# Exploring a minibinder's interface with an LprI-like protein

The surface this binder covers has two main parts: a largely hydrophobic helix with the loop that follows it, and a group of helices where charged side chains border a nonpolar patch. It belongs to the lysozyme inhibitor LprI-like N-terminal domain-containing protein from Limnobacter.

Target sequence: MQLPIWFQLPCCSLHLTLNFASKHIRKILIALLLCIANSAFAQAPTAHPIDTWLQQTLEKDYTTMGMRAAMNTAREKWDQEMNQIYTRLMSRLNKEQRVSLKEAQRAWLKFRDAEGKVISKIIASKEGTMWQVTATNEGMELVRARALQLKEYEDALGE

The starting minibinder has 91 residues in four helices: GIEEDLDEIFRQLMRGQRPSDFQAAIADAAALLLRMEETGEASDRQIEMAFFLGFRGVDLLFVAASGSPSAASSIRRRKIEARAEYFRLRQ

The two are predicted to dock like this:
């Protein structure tokens, strides 16, 4: 669930809305936050070690340069993970399956390079440090998504 | 002060991974807002920042609790956006 659109209406910023609203509305909003903070929620499954590493690294240095460096390192870790999974898959697949996966991986590498140009031209060209960090994150996400997809193929092969 | 408290709640959100982590940040934002109402000492900007942190925490909480296979990526993207907006508000 995402909340920001209705929360940031053009004519009614949070600041502007709160300035024109009675203190009763502010108290209602605070009570809502407290209610949510005290509600029961299921805990998420254990994160992938690379995701855990990246989160911990980002919290120690969230300057633009620090975040981009951490994300580039995470991309390299995902690349290594992807290649390890690919090698394991190739060792377990029959000949026809290996040909198909090899063709798919070659096509994905071309896609990755082409999508990198899209990220560069559209996202990284925008002014503001957020867009530089976003572009770096999206480059990492491409590799992460492929690694996890190959992992799903590996899991499907065997019990 | 208030600025230090806001920055700490922001850091809590950026460090968070589990629903309980975001719930703690939401609770701290609400507690700060109650103190602001009681003392009357916060600027309108500081109040806006505290509400922003609280409701951004709600956003992150629901993604974290969703069980979605894309939750980690969604949380990271939302943290990048939240960081940018927090620093804009802080100016």

All structures and binding effects described here are computed predictions, not measurements. Each variant is made from the running best and compared with it, and edits always refer to binder residues.

## The salt bridges and the nonpolar patch

What happens when G16L in the first loop joins E37D in helix 2 and R77F in helix 4?

Result: Predicted affinity is far lower. In the starting binder, Glu37 pairs with target Arg26, Arg77 pairs with target Glu138, and Gly16 grazes target Gln55. The variant cannot be placed reliably, so its contacts are unknown. Disturbed charge pairs or a less flexible loop could each contribute.

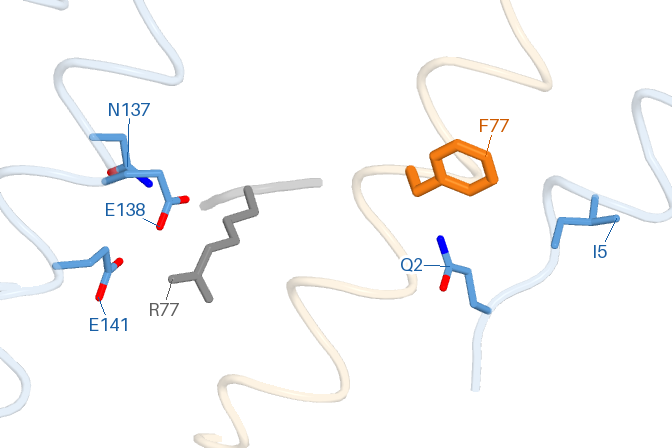
R77F is overlaid on the earlier pose near target Asn137, Glu138 and Glu141, with the old side chain gray, the new one orange and target residues blue. Each close-up shows one of several predicted models, with close polar atoms joined by dashes; the discussion ignores those that don't recur across predictions.

How does R77F fare alongside I80S and L89A, all in helix 4?

Result: This variant ranks lower. Binder Ile80 rests against target Met71, Val133 and Asn137, whereas the small, polar serine finds no lasting partner. Binder Phe77 gives up the salt bridge, and Ser73 and Arg83 on the same helix lose hydrogen bonds. Position 89 has no stable contact either way, making the other two edits the likelier causes.

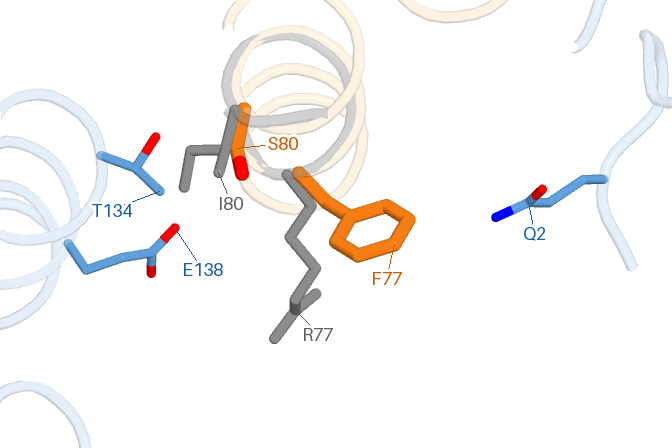
I80S and R77F appear near target Thr134 and Glu138, with the old binder overlaid on the new pose.

## The target loop around Phe41

What follows from R18S in the first loop, Q23R in helix 2 and F62L in helix 3?

Result: The edits are predicted to weaken binding. Binder Gln23 hydrogen-bonds to the target backbone at Ile36, Ala37 and Ser39, and arginine keeps only the bond to Ala37. The other edits remove a hydrogen bond to target Gln43 and aromatic packing against target Phe41. The cost cannot be assigned to any one loss.

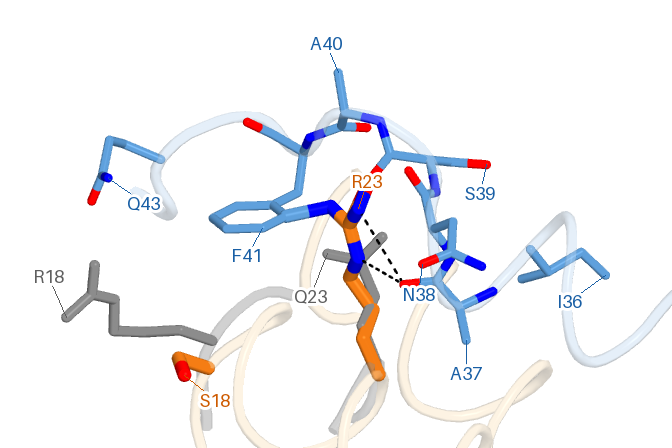
Q23R and R18S are shown beside target Ile36 through Phe41 and Gln43.

## The charged surface around Glu141

Does S73A, which removes a hydroxyl from helix 4, make a difference?

Result: The ranking is essentially unchanged. Binder Ser73 hydrogen-bonds to target Glu141 and Arg144, which alanine only brushes. These bonds seem to add little, perhaps because water can replace them. The edit is not kept.

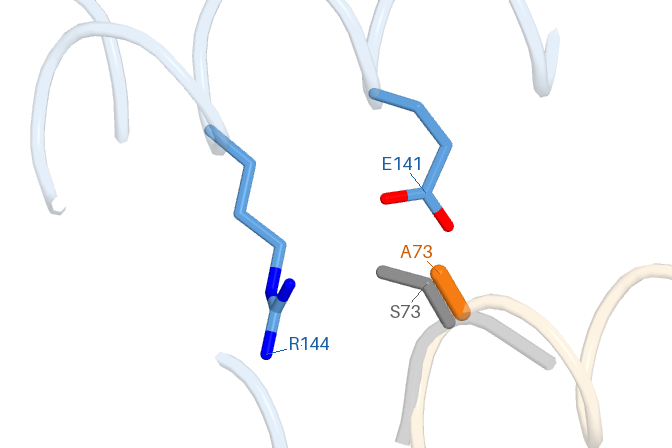
S73A is shown with target Glu141 and Arg144.

One turn along the helix, what does R76M do?

Result: It is predicted to destabilize the complex greatly. Binder Arg76 forms salt bridges with target Asp51 and Glu141, hydrogen-bonds to target Asn137, and lies against target Leu54 and Met140. With methionine, no dependable binding arrangement emerges. A long nonpolar chain apparently cannot stand in for arginine and its charged tip.

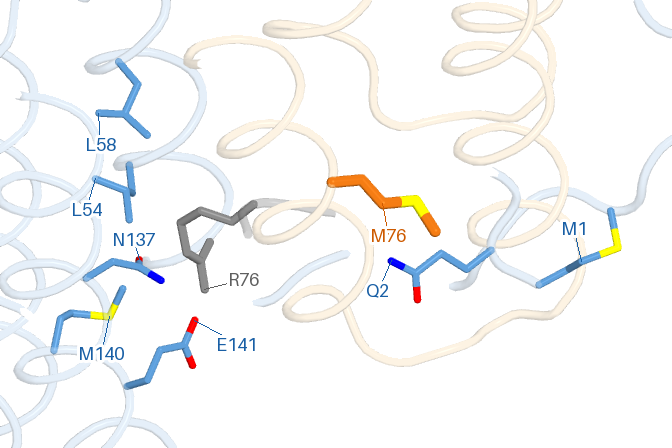
R76M is overlaid on the earlier pose among target Leu54, Asn137, Met140 and Glu141.

## The target backbone from Ile36 to Ala44

What is the effect of P19I in helix 2 with L61P and V63I in helix 3?

Result: Predicted affinity stays about level. Binder Pro19 touches target Gln43, while isoleucine there meets target Phe41. Position 61 keeps its contact with that ring even as proline, which often strains helices, and position 63 stays out of the interface. The starting design remains the running best.

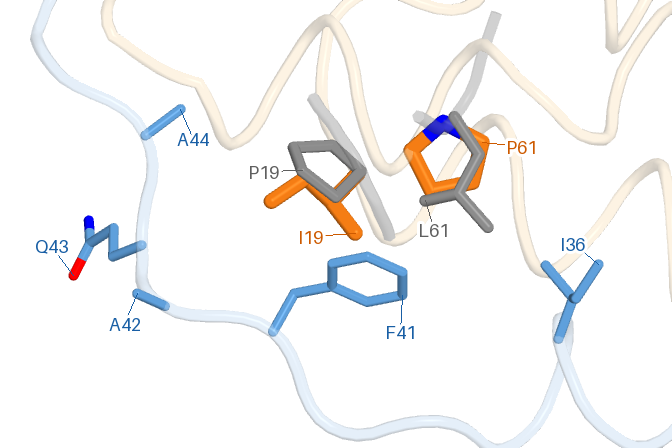
P19I and L61P are shown near target Ile36, Phe41 and Gln43.

How do G16S, Q23S and E48N, spread over the first loop and helices 2 and 3, compare?

Result: The variant is far inferior by the score. Its position on the target is uncertain. Serine is probably too short to reproduce the backbone bonds of binder Gln23, but replacing Gly16, or Glu48 where it touches target His15, may also matter.

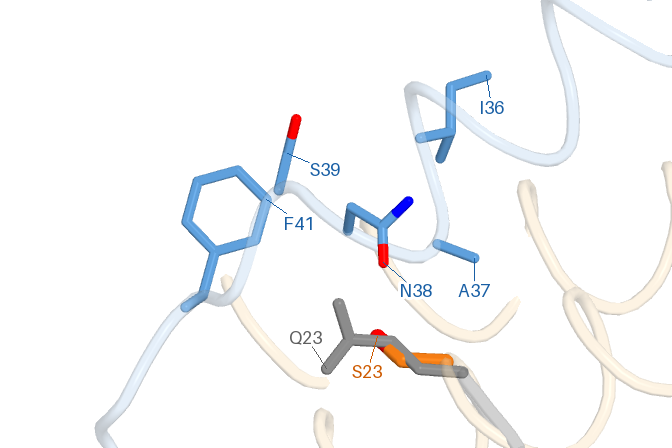
Q23S is shown with target Ile36, Ala37, Ser39 and Phe41.

What about R18Q alone, exchanging a charged loop residue for a neutral amide?

Result: This edit is predicted to strengthen binding, and the variant becomes the running best. Binder Arg18 hydrogen-bonds to target Gln43, whereas glutamine bonds to the backbone of target Ala44 and nestles against that residue. The shorter amide plausibly fits this loop more closely. Elsewhere, binder Met14 takes over from binder Phe87 against target Tyr62.

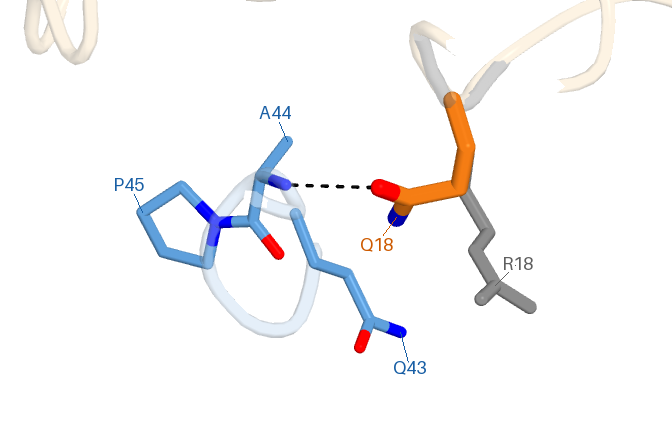
R18Q is shown beside target Gln43, Ala44 and Pro45.

With that edit carried forward, what happens when Q18E, Q23K and E48Q each change a charge?

Result: The combination ranks far lower. In the running best, binder Gln18 and Gln23 bond to the target backbone, and binder Glu48 bonds to target His15. The variant has no trustworthy placement. Amides can both donate and accept hydrogen bonds, which charged glutamate and lysine cannot, but that explanation remains an inference.

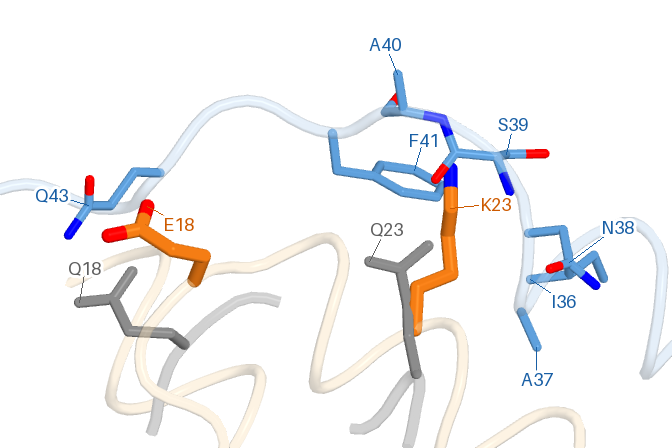
Q23K and Q18E are overlaid on the earlier pose near target Ile36 through Phe41 and Gln43.

## The surface facing binder helix 4

How does the nonpolar patch respond to I80H?

Result: Binding is predicted to weaken sharply. Isoleucine's packing with target Met71, Val133 and Asn137 gives way to glancing contacts with target Thr64, Met67 and Thr129. Binder Ser73 and Arg76 also lose contacts, suggesting that the flat, polar ring unsettles the helix's fit.

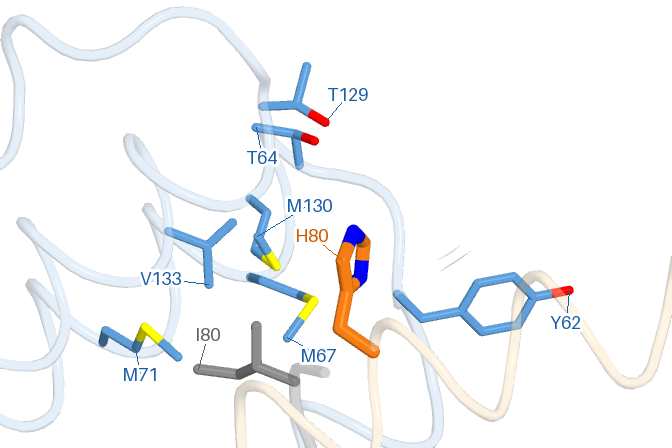
I80H is shown among target Thr64, Met67, Met71, Thr129 and Val133.

What does R76K, a swap between positive side chains, bring?

Result: Predicted affinity is much lower. Lysine keeps the salt bridge to target Glu141 but loses the one to target Asp51, along with arginine's packing, and still sits near the positive target Arg144. Binder Arg77 loses its salt bridge too. Arginine's broad guanidinium group seems necessary to span both acids.

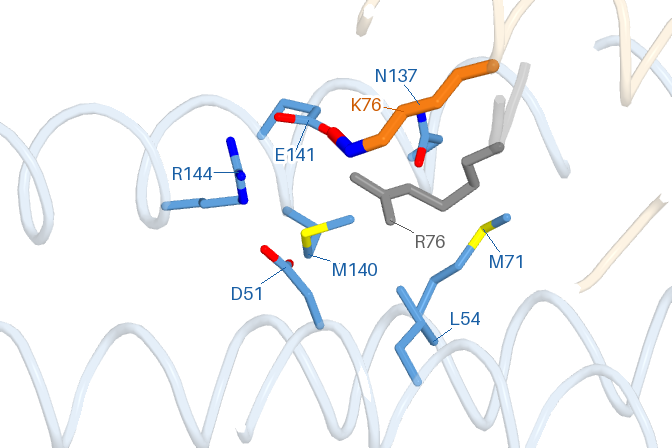
R76K is shown with target Asp51, Leu54, Glu141 and Arg144.

## Contacts across both target regions

Back in the binder's first loop, how does Q18A fare?

Result: It ranks far below the running best. Alanine cannot make glutamine's hydrogen bond to target Ala44 and only skims target Gln43. Binder Gln23 also loses its bond to target Ile36. The benefit of R18Q therefore appears to come from the amide, beyond simply removing arginine.

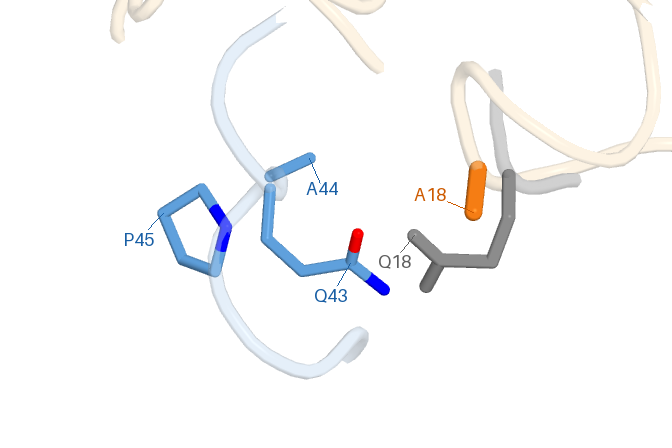
Q18A is shown beside target Gln43, Ala44 and Pro45.

What if E37N in helix 2, with R77V and E85N in helix 4, neutralizes three charges?

Result: The variant is inferior by the score. Binder Glu37, only loosely engaged in this running best, becomes an asparagine that touches target Lys23 and makes a backbone hydrogen bond with it. Position 85 loses a faint contact with target Cys11. Valine forfeits the salt bridge to target Glu138, a plausible cause that is not isolated here.

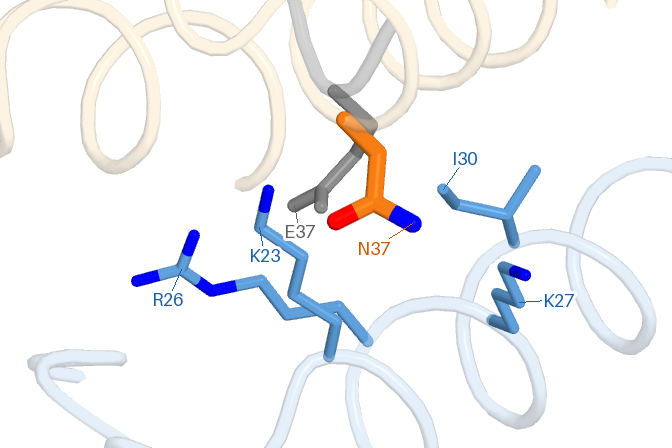
E37N is shown near target Lys23, Arg26 and Ile30.

What comes of combining A27P and L34M in helix 2 with I80R?

Result: Together they are predicted to destabilize the complex severely. Beforehand, binder Ala27 grazes target Ala37, Leu34 meets target Ile30, and Ile80 covers the nonpolar patch. Afterwards no reliable complex is modelled. A charge on that patch and a proline within a helix are both credible causes.

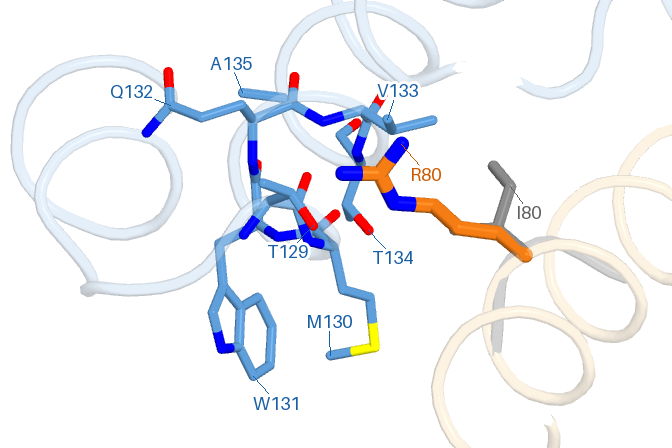
I80R is overlaid on the earlier pose beside target Thr129 through Ala135.

## Binder helices 3 and 4

How do F51I, F55N and R56Y, all in helix 3, affect the design?

Result: Predicted affinity is higher, and all three edits enter the running best. Binder Phe51 contacts target Leu18, Arg26, Leu29 and Ile30, of which isoleucine retains only Leu29. Binder Phe55 lies against target Leu29 and Leu33, while asparagine scarcely reaches the former. Position 56 loses a faint touch on target Cys11. Binder Ala30 gains contact with target Leu33, so smaller side chains may let helix 2 settle closer, but the contacts do not really explain the gain.

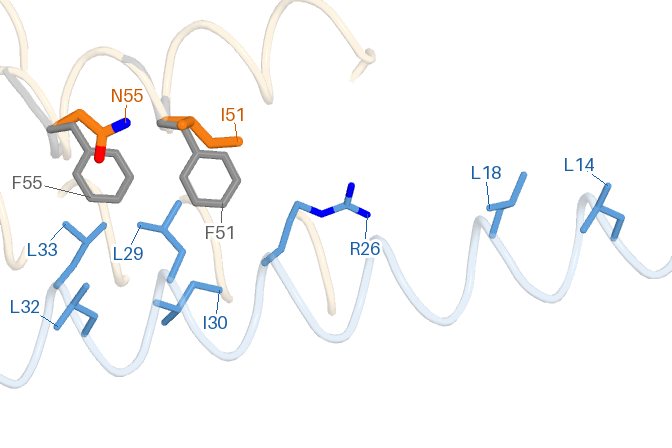
F51I and F55N are shown with target Leu18, Arg26, Leu29, Ile30 and Leu33.

On this altered background, what does R76K do?

Result: It again ranks far lower. Arginine still bridges target Asp51 and Glu141 in the running best, and the lysine variant cannot be positioned with confidence. This supports the inference that shape matters here as well as charge.

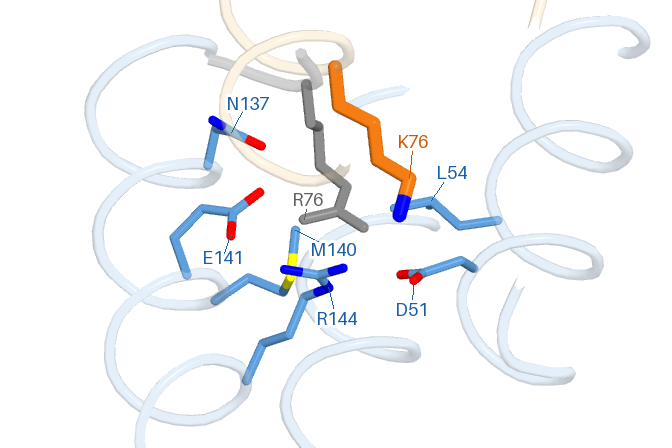
R76K is shown among target Asp51, Asn137, Met140, Glu141 and Arg144.

## The whole interface

The overall best carries R18Q, F51I, F55N and R56Y. It ranks far higher than the start, and its interface is predicted with confidence.

Its sequence: GIEEDLDEIFRQLMRGQQPSDFQAAIADAAALLLRMEETGEASDRQIEMAIFLGNYGVDLLFVAASGSPSAASSIRRRKIEARAEYFRLRQ

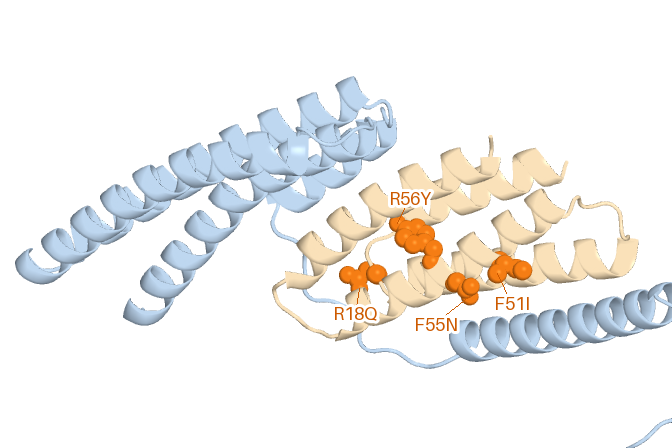
The final complex shows the target in pale blue and the binder in pale orange, with side chains that differ from the start as orange spheres.

The predictions favor arginine at binder position 76, spanning target Asp51 and Glu141, and a nonpolar side chain such as isoleucine at 80, against target Met71 and Val133. They favor glutamine at 18 for bonding to the target backbone. Glutamine at 23 and arginine at 77 also look worth keeping, although that evidence comes only from combined edits.

Along the target's hydrophobic helix and Phe41, the modelled binder presents nonpolar side chains, including Ile26, Leu33, Leu34, Val58 and Phe62. It appears to need neither aromatic rings at 51 and 55 nor a hydroxyl at 73. The predictions argue most directly against lysine or methionine at 76, histidine at 80 and alanine at 18.